The binder covers a patch where helices, strands and loops meet on a polymerase beta nucleotidyltransferase domain-containing protein from Betaproteobacteria. The surface mixes charged and hydrophobic side chains.

Target sequence: MLPAVLSTKFPHGQVPDSDRELVVRELAPLLAGRVGVRLFGSRARGDAGIRSDIDLALVSADKLPPDLLARIREALEEAPIPFRTDIVDYRSASPELRQAIDREGIEWIA

The starting binder was a 125-residue nanobody (VHH): QVQLQESGGGLVQPGGSLRLSCAASGFTFSDYAMGWFRQAPGKEREFVAASSSRRGRTNYADSVKGRFTISTDNAKNTVYLQMNSLNSGDTAVYYCAAVEGWYGGGRKELFYAYWGQGTQVTVSS

Numbering is sequential along each chain and follows no antibody scheme. Nothing was tested at the bench, so all structures and binding effects here are computed. A script chose the mutations, and each trial was built on and compared with the best design so far, called the reference.

Trial 1 changed K to Y at position 108 in CDR3, where the lysine formed salt bridges with target D53, D55 and D86. For binding, the mutation was predicted to be detrimental. The variant could not be placed reliably on the target, but a neutral ring is probably a poor substitute for a positive charge among clustered aspartates.

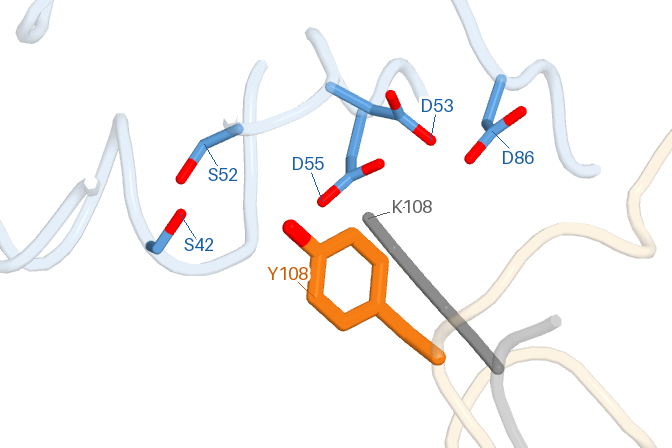
K to Y at position 108, with the old side chain gray, the new one orange and target residues, including D53, D55 and D86, blue. These views use one predicted model apiece and draw its polar contacts as dashes; the description keeps to bonds found in a majority of the models.

Trial 2 changed G to D at position 104, a CDR3 glycine that brushed target T85 and D86. The variant was predicted to bind less strongly than the reference. Its pose was uncertain, though a carboxylate here could both crowd the loop and repel target D86.

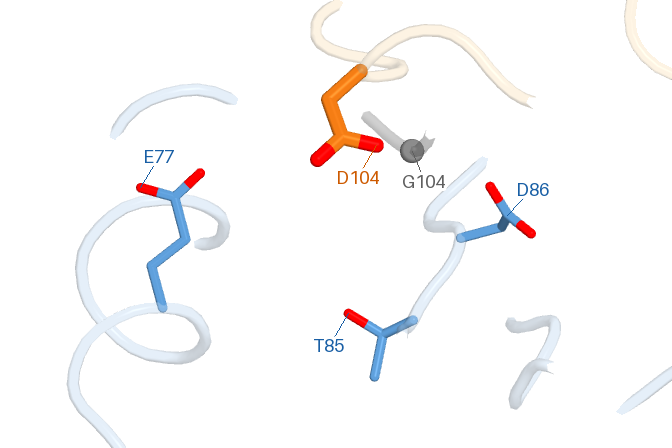
G to D at position 104, overlaid on the earlier pose beside target E77, T85 and D86.

Trial 3 combined Y to F at position 103 with Y to I at position 112, both in CDR3. Y103 lay against target R73, E77 and I87, with a hydrogen bond to E77 and a backbone hydrogen bond to I87, while Y112 grazed target S94. In the prediction, the binder appeared to hold less tightly. No dependable pose emerged to show whether losing the hydroxyl at 103 or the ring at 112 mattered more.

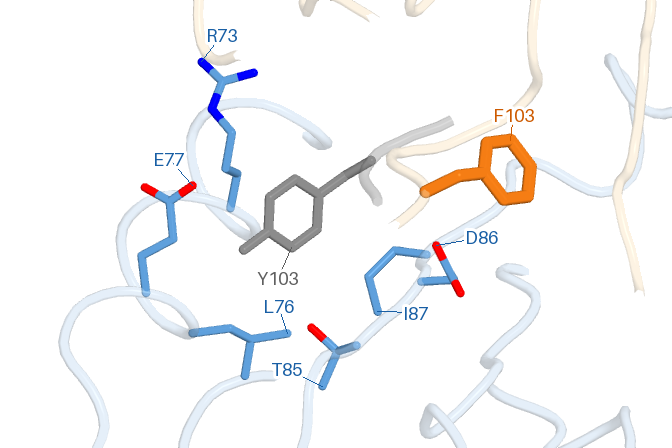
Y to F at position 103, overlaid on the earlier pose near target R73, E77 and I87.

Trial 4 paired R to F at position 54 in CDR2 with F to K at position 111 in CDR3. R54 sat near the like charge of target R73, and F111 rested on target F40, D55, D86, V88 and L97. The complex was predicted to form less readily. Its geometry was unresolved, but putting a charge against that partly hydrophobic patch is a plausible cost.

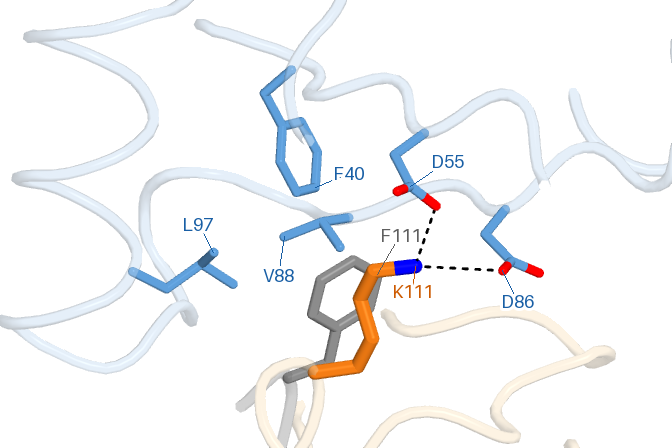
F to K at position 111, with target F40, D55, D86, V88 and L97.

Trial 5 made A to V at position 33 in CDR1 and Y to I at position 103. A33 had no consistent target contact, and Y103 still met target R73, E77 and I87. The pair was computed to be beneficial and became the reference. I103 kept the backbone bond to target I87 and packed against L69, I72, R73 and I87, while V33 still made no lasting contact. Trading the bond to target E77 for hydrophobic packing may explain the gain, although V33 could have helped indirectly.

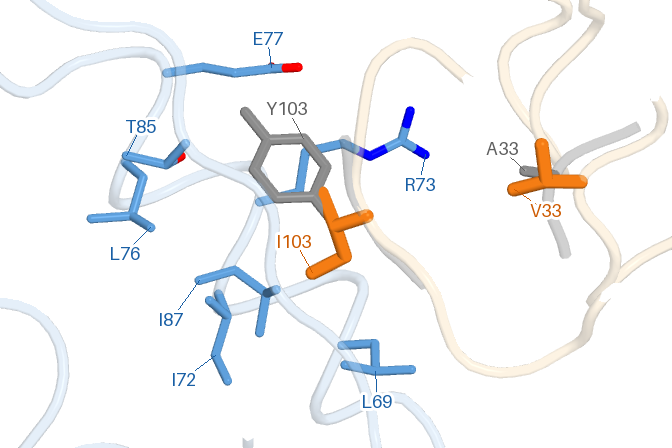
Y to I at position 103 and A to V at position 33, with target L69, I72, R73 and I87.

Trial 6 tried E to L at position 100 and I to L at position 103. E100, in CDR3, only skimmed target S92, whereas I103 sat among target L69, I72, R73 and I87. Predicted binding was far weaker than for the reference, and no trustworthy pose was found. Leucine branches differently from isoleucine and may fit less well, but the lost glutamate could equally be responsible.

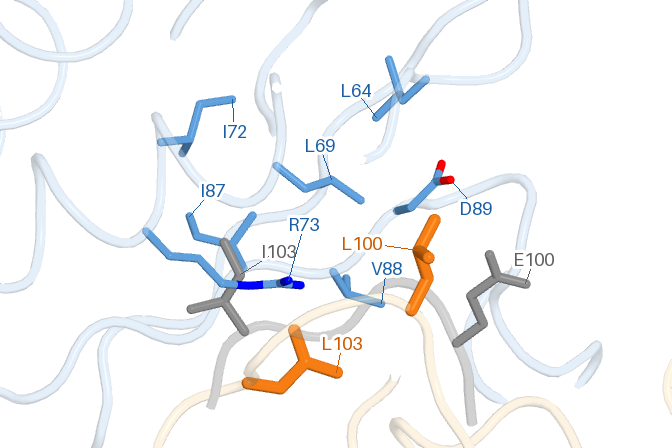
I to L at position 103 and E to L at position 100, with target L69, I72, I87 and D89.

Trial 7 made L to F at position 110 and Y to H at position 112. In CDR3, L110 leaned on target E96 and L97, and Y112 lightly touched target S94. The modelled binder appeared to bind far less tightly. With no reliable placement, the contacts cannot explain why.

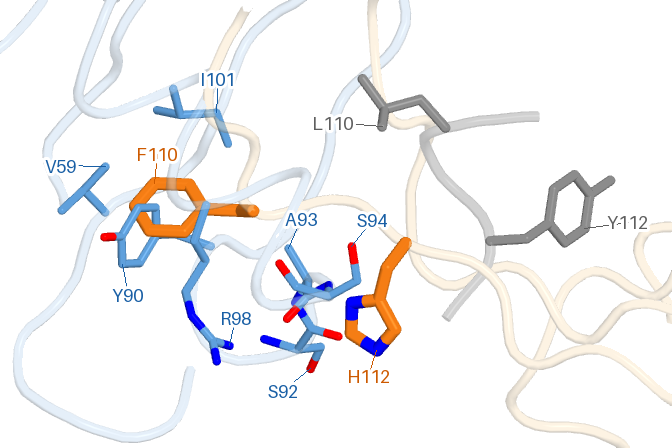
L to F at position 110 and Y to H at position 112, overlaid on the earlier pose near target S92, S94 and R98.

Trial 8 changed R to D at position 107, a CDR3 arginine close to target R84. The complex was predicted to form more readily, and the mutation was carried forward. D107 made a salt bridge with target R84. As the only mutation, it earns the credit, most likely for turning repulsion into attraction.

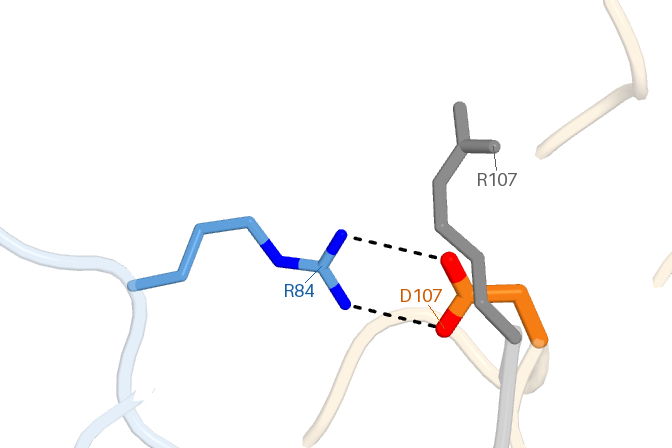
R to D at position 107, with target R84.

Trial 9 combined F to L at position 111 with Y to F at position 112. F111 contacted target F40, D86, V88 and L97, and Y112 just reached target S94. Together they were predicted to be strongly detrimental. The pose was too uncertain to assign the loss to either the smaller side chain or the missing hydroxyl.

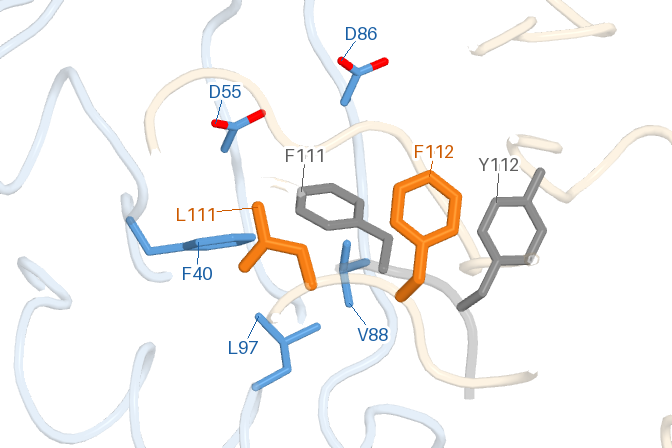
F to L at position 111 and Y to F at position 112, with target F40, V88 and L97.

Trial 10 made G to W at position 101 and K to R at position 108. In CDR3, G101 shared a backbone hydrogen bond with target D89, and K108 bridged target D53, D55 and D86. The variant was expected to bind much less strongly than the reference and had no convincing pose. Tryptophan may have obstructed the close approach of the backbones, or arginine may have fitted the acidic cluster poorly despite keeping the charge.

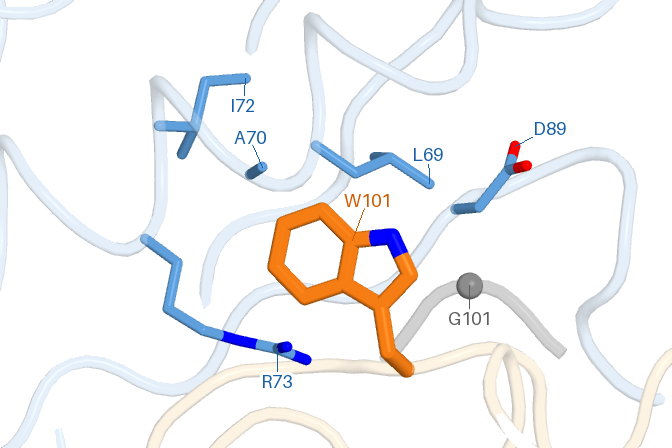
G to W at position 101, with target L69, R73 and D89.

Trial 11 paired W to V at position 102 with A to H at position 113, both in CDR3. W102 hydrogen-bonded to target D86 and lay on V88, while A113 sat against target S94. The binder appeared to hold far less tightly in the prediction. V102 now met target L69, R73 and I87 and bonded to the I87 backbone, a role that belonged to position 103 in the reference. H113 only grazed target S92, A93 and S94. Binder D107 came near the like charge of target D53, and binder R54 was no longer close to target R73. This suggests that the loop slipped out of register, perhaps for lack of the tryptophan as an anchor.

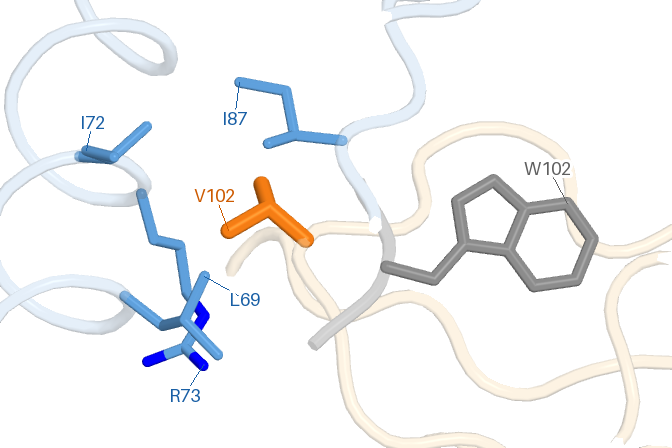
W to V at position 102, with the old binder overlaid on the new pose beside target L69, I72, R73 and I87.

Trial 12 made R to N at position 55 and Y to T at position 112. R55, in CDR2, formed a salt bridge with target E74 while sitting near R73, and Y112 brushed target S94. The complex was computed to form much less readily, with no settled pose. Losing the salt bridge could have hurt, as could losing any support the tyrosine gave its own loop.

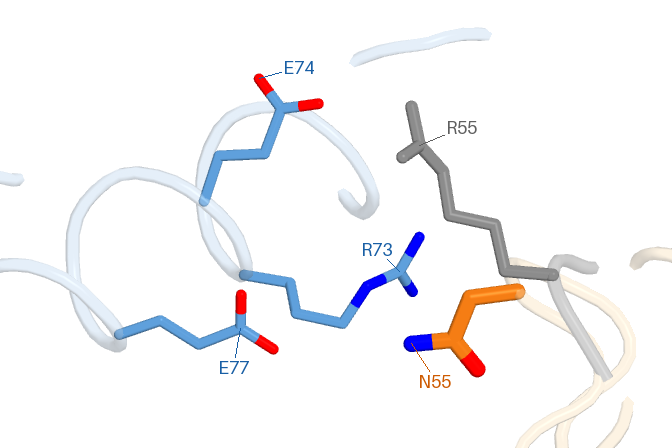
R to N at position 55, overlaid on the earlier pose near target R73, E74 and E77.

Trial 13 restored two starting residues, with I to Y at position 103 and D to R at position 107. I103 had packed against target L69, I72, R73 and I87, and D107 had paired with target R84. The predicted effect on binding was strongly detrimental. Y103 kept the backbone bond but packed only against target L69 and R73, and R107 found no steady partner. Reduced packing and the lost salt bridge probably both contributed.

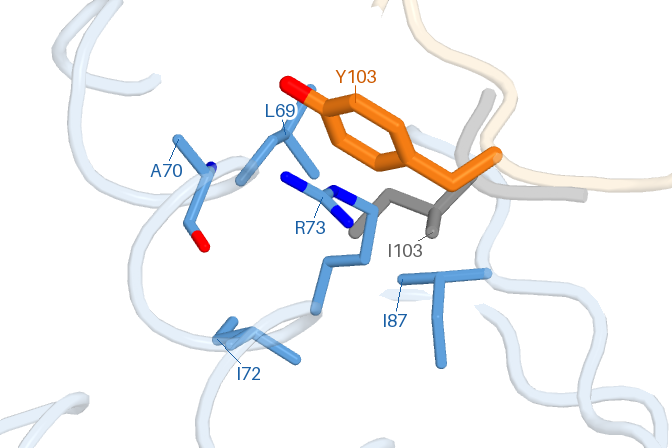
I to Y at position 103, with target L69, I72, R73 and I87.

Trial 14 combined R to Y at position 54 with L to H at position 110. R54 touched target A70 near the positive R73, and L110 rested on target E96 and L97. The variant was predicted to bind more strongly than the reference and replaced it. Y54 lay against target A70, R73 and E77, binder R55 was no longer close to target R73, and H110 barely reached target L97. Since position 110 lost contact, better packing and less repulsion around CDR2 seem the likelier cause, though neither mutation was tried alone.

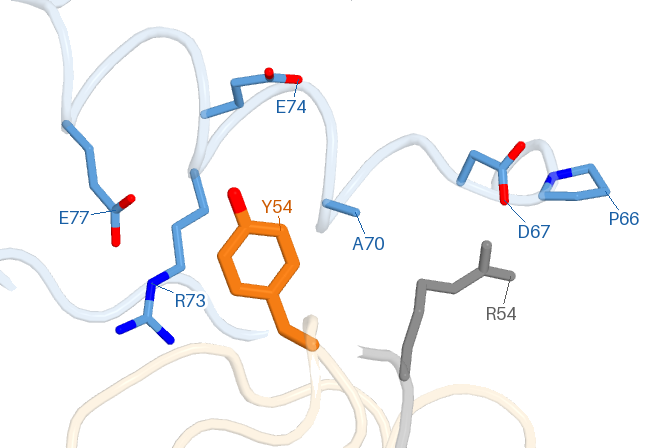
R to Y at position 54, with target A70, R73 and E77.

Trial 15 made I to Y at position 103 and D to W at position 107. In this reference, I103 met target L69 and R73 and bonded to the I87 backbone, while D107 bridged to target R84. The modelled binder appeared to bind much less tightly. Y103 retained the backbone bond but packed only against target R73, and W107 lay against target R84. An indole can stack on arginine, but that apparently did not make up for the lost charge pair and hydrophobic contact.

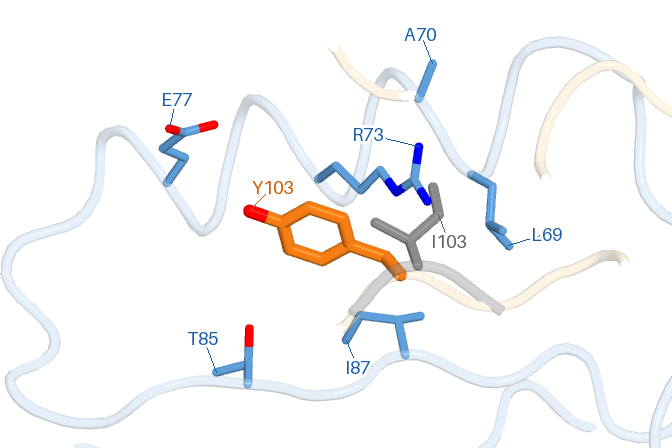
I to Y at position 103, with target L69, R73, E77 and I87.

Trial 16 paired G to S at position 104 with D to N at position 107. G104 skimmed target R73, T85 and D86, and D107 held its salt bridge with target R84. The complex was expected to form less readily. S104 gained a hydrogen bond to target D86 and binder A113 settled against target S94, but N107 hardly touched target R84 and binder I103 lost its backbone bond to target I87. The new contacts were probably worth less than the ones given up.

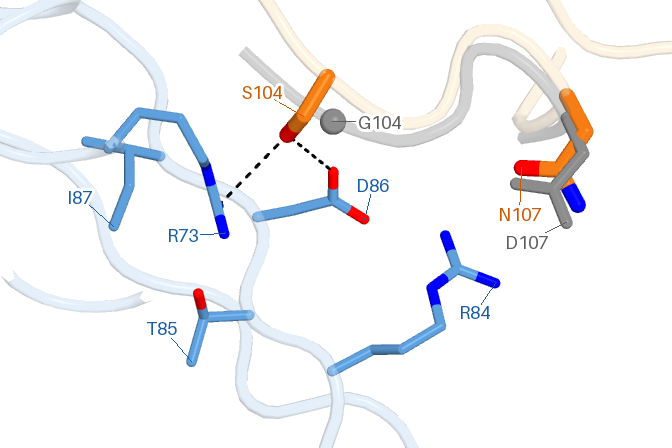
G to S at position 104 and D to N at position 107, with target R84, D86 and I87.

Trial 17 made E to P at position 109 and F to L at position 111. E109, in CDR3, had no persistent target contact, and F111 sat on target F40, D86, V88 and L97. The pair was predicted to be beneficial and was kept. L111 touched the same residues, P109 made no steady contact, and binder W102 gained a hydrogen bond, involving backbone, with target R73. Proline may have stiffened the loop in a useful shape. The same leucine fared badly in trial 9, so its companion mutation or the background seems to matter.

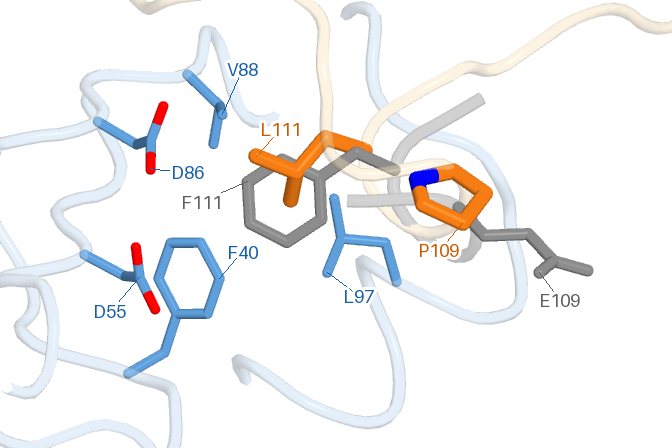
F to L at position 111 and E to P at position 109, with target F40, D86, V88 and L97.

Trial 18 tried I to F at position 103 and L to F at position 111. I103 contacted target L69, I72, R73 and I87, and L111 contacted target F40, D86, V88 and L97. The variant was computed to bind less strongly than the reference. F111 kept those partners, while F103 kept its backbone bond but traded packing against target I72 and I87 for A70. Binder W102 lost its bond to target R73, and binder K108 its packing against target D86. The larger rings may have seated the loop less snugly.

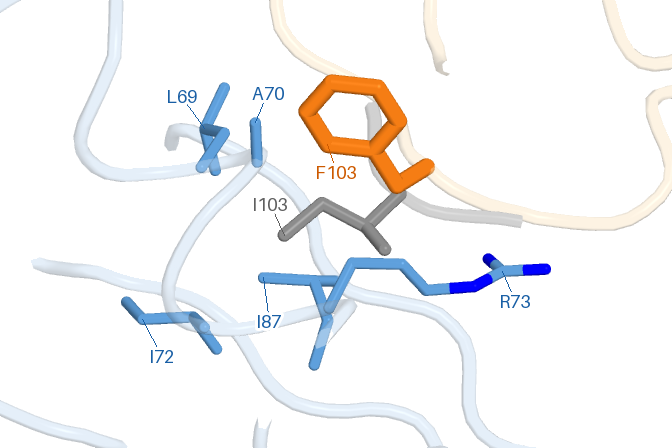
I to F at position 103, with target L69, A70, I72, R73 and I87.

Trial 19 changed G to R at position 104, where glycine lightly touched target T85 and D86. The binder appeared, in the prediction, to bind far less tightly. R104 lay against target R84 and made a backbone hydrogen bond with D86. Binder W102 lost its hydrogen bonds to target D86 and R73, instead packing against R73 and E77 and pairing with the I87 backbone. Binder G101 lost its bond to target D89. As in trial 11, the loop seems to have shifted register, here presumably to make room for arginine.

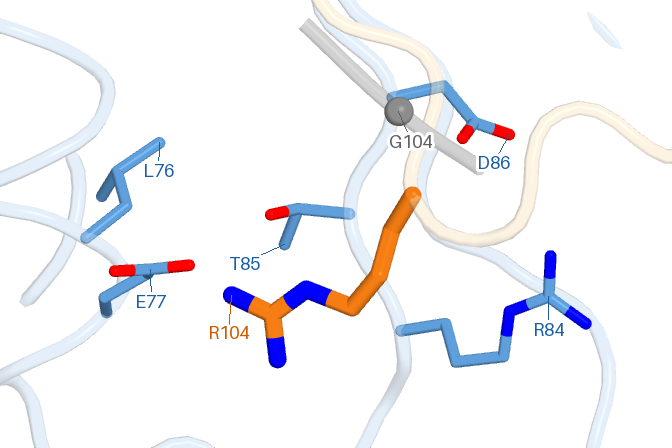
G to R at position 104, with target R84, T85 and D86.

The best design overall came from trial 17. It was predicted to bind far better than the start, with a confidently modelled interface, and its new residues were V33, Y54, I103, D107, P109, H110 and L111.

Final sequence: QVQLQESGGGLVQPGGSLRLSCAASGFTFSDYVMGWFRQAPGKEREFVAASSSYRGRTNYADSVKGRFTISTDNAKNTVYLQMNSLNSGDTAVYYCAAVEGWIGGGDKPHLYAYWGQGTQVTVSS

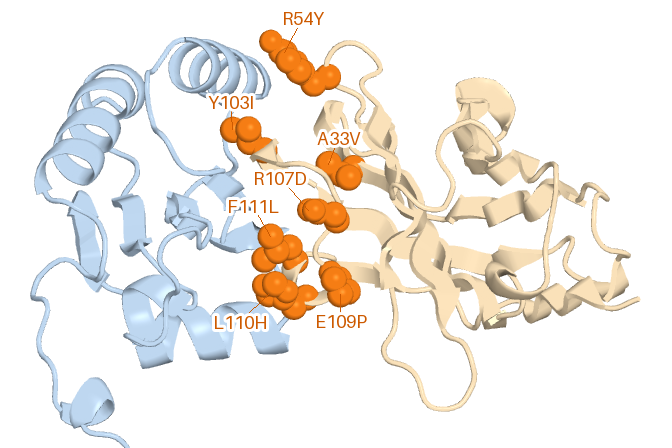
The whole final complex, with the target pale blue, the binder pale orange and side chains that differ from the start as orange spheres.

For this target, the predictions favored an interface carried by CDR3, with binder G101 and I103 bonding to the backbone of target D89 and I87, and tryptophan at 102 against target D86 and V88. They favored isoleucine at 103 for the patch around target L69 and I72, and a hydrophobic residue at 111 for target F40, V88 and L97. Charges did best when complementary, with aspartate at 107 facing target R84 and lysine at 108 facing target D53, D55 and D86. Outside CDR3, the favored design placed tyrosine at 54 against target A70 and R73, with salt bridges from binder D31 to target R73 and from binder R57 to target E77.

The predictions argued most directly against replacing glycine at 104, removing the charge at 108 or leaving arginine at 107. Aromatic rings at 103, bulk at 101, a small residue at 102 and a charge at 111 also looked unfavorable, though only in paired mutations. Every variant that altered binder Y112 was predicted to bind worse, so that tyrosine seems worth keeping despite its slight contact, even though it was never changed alone.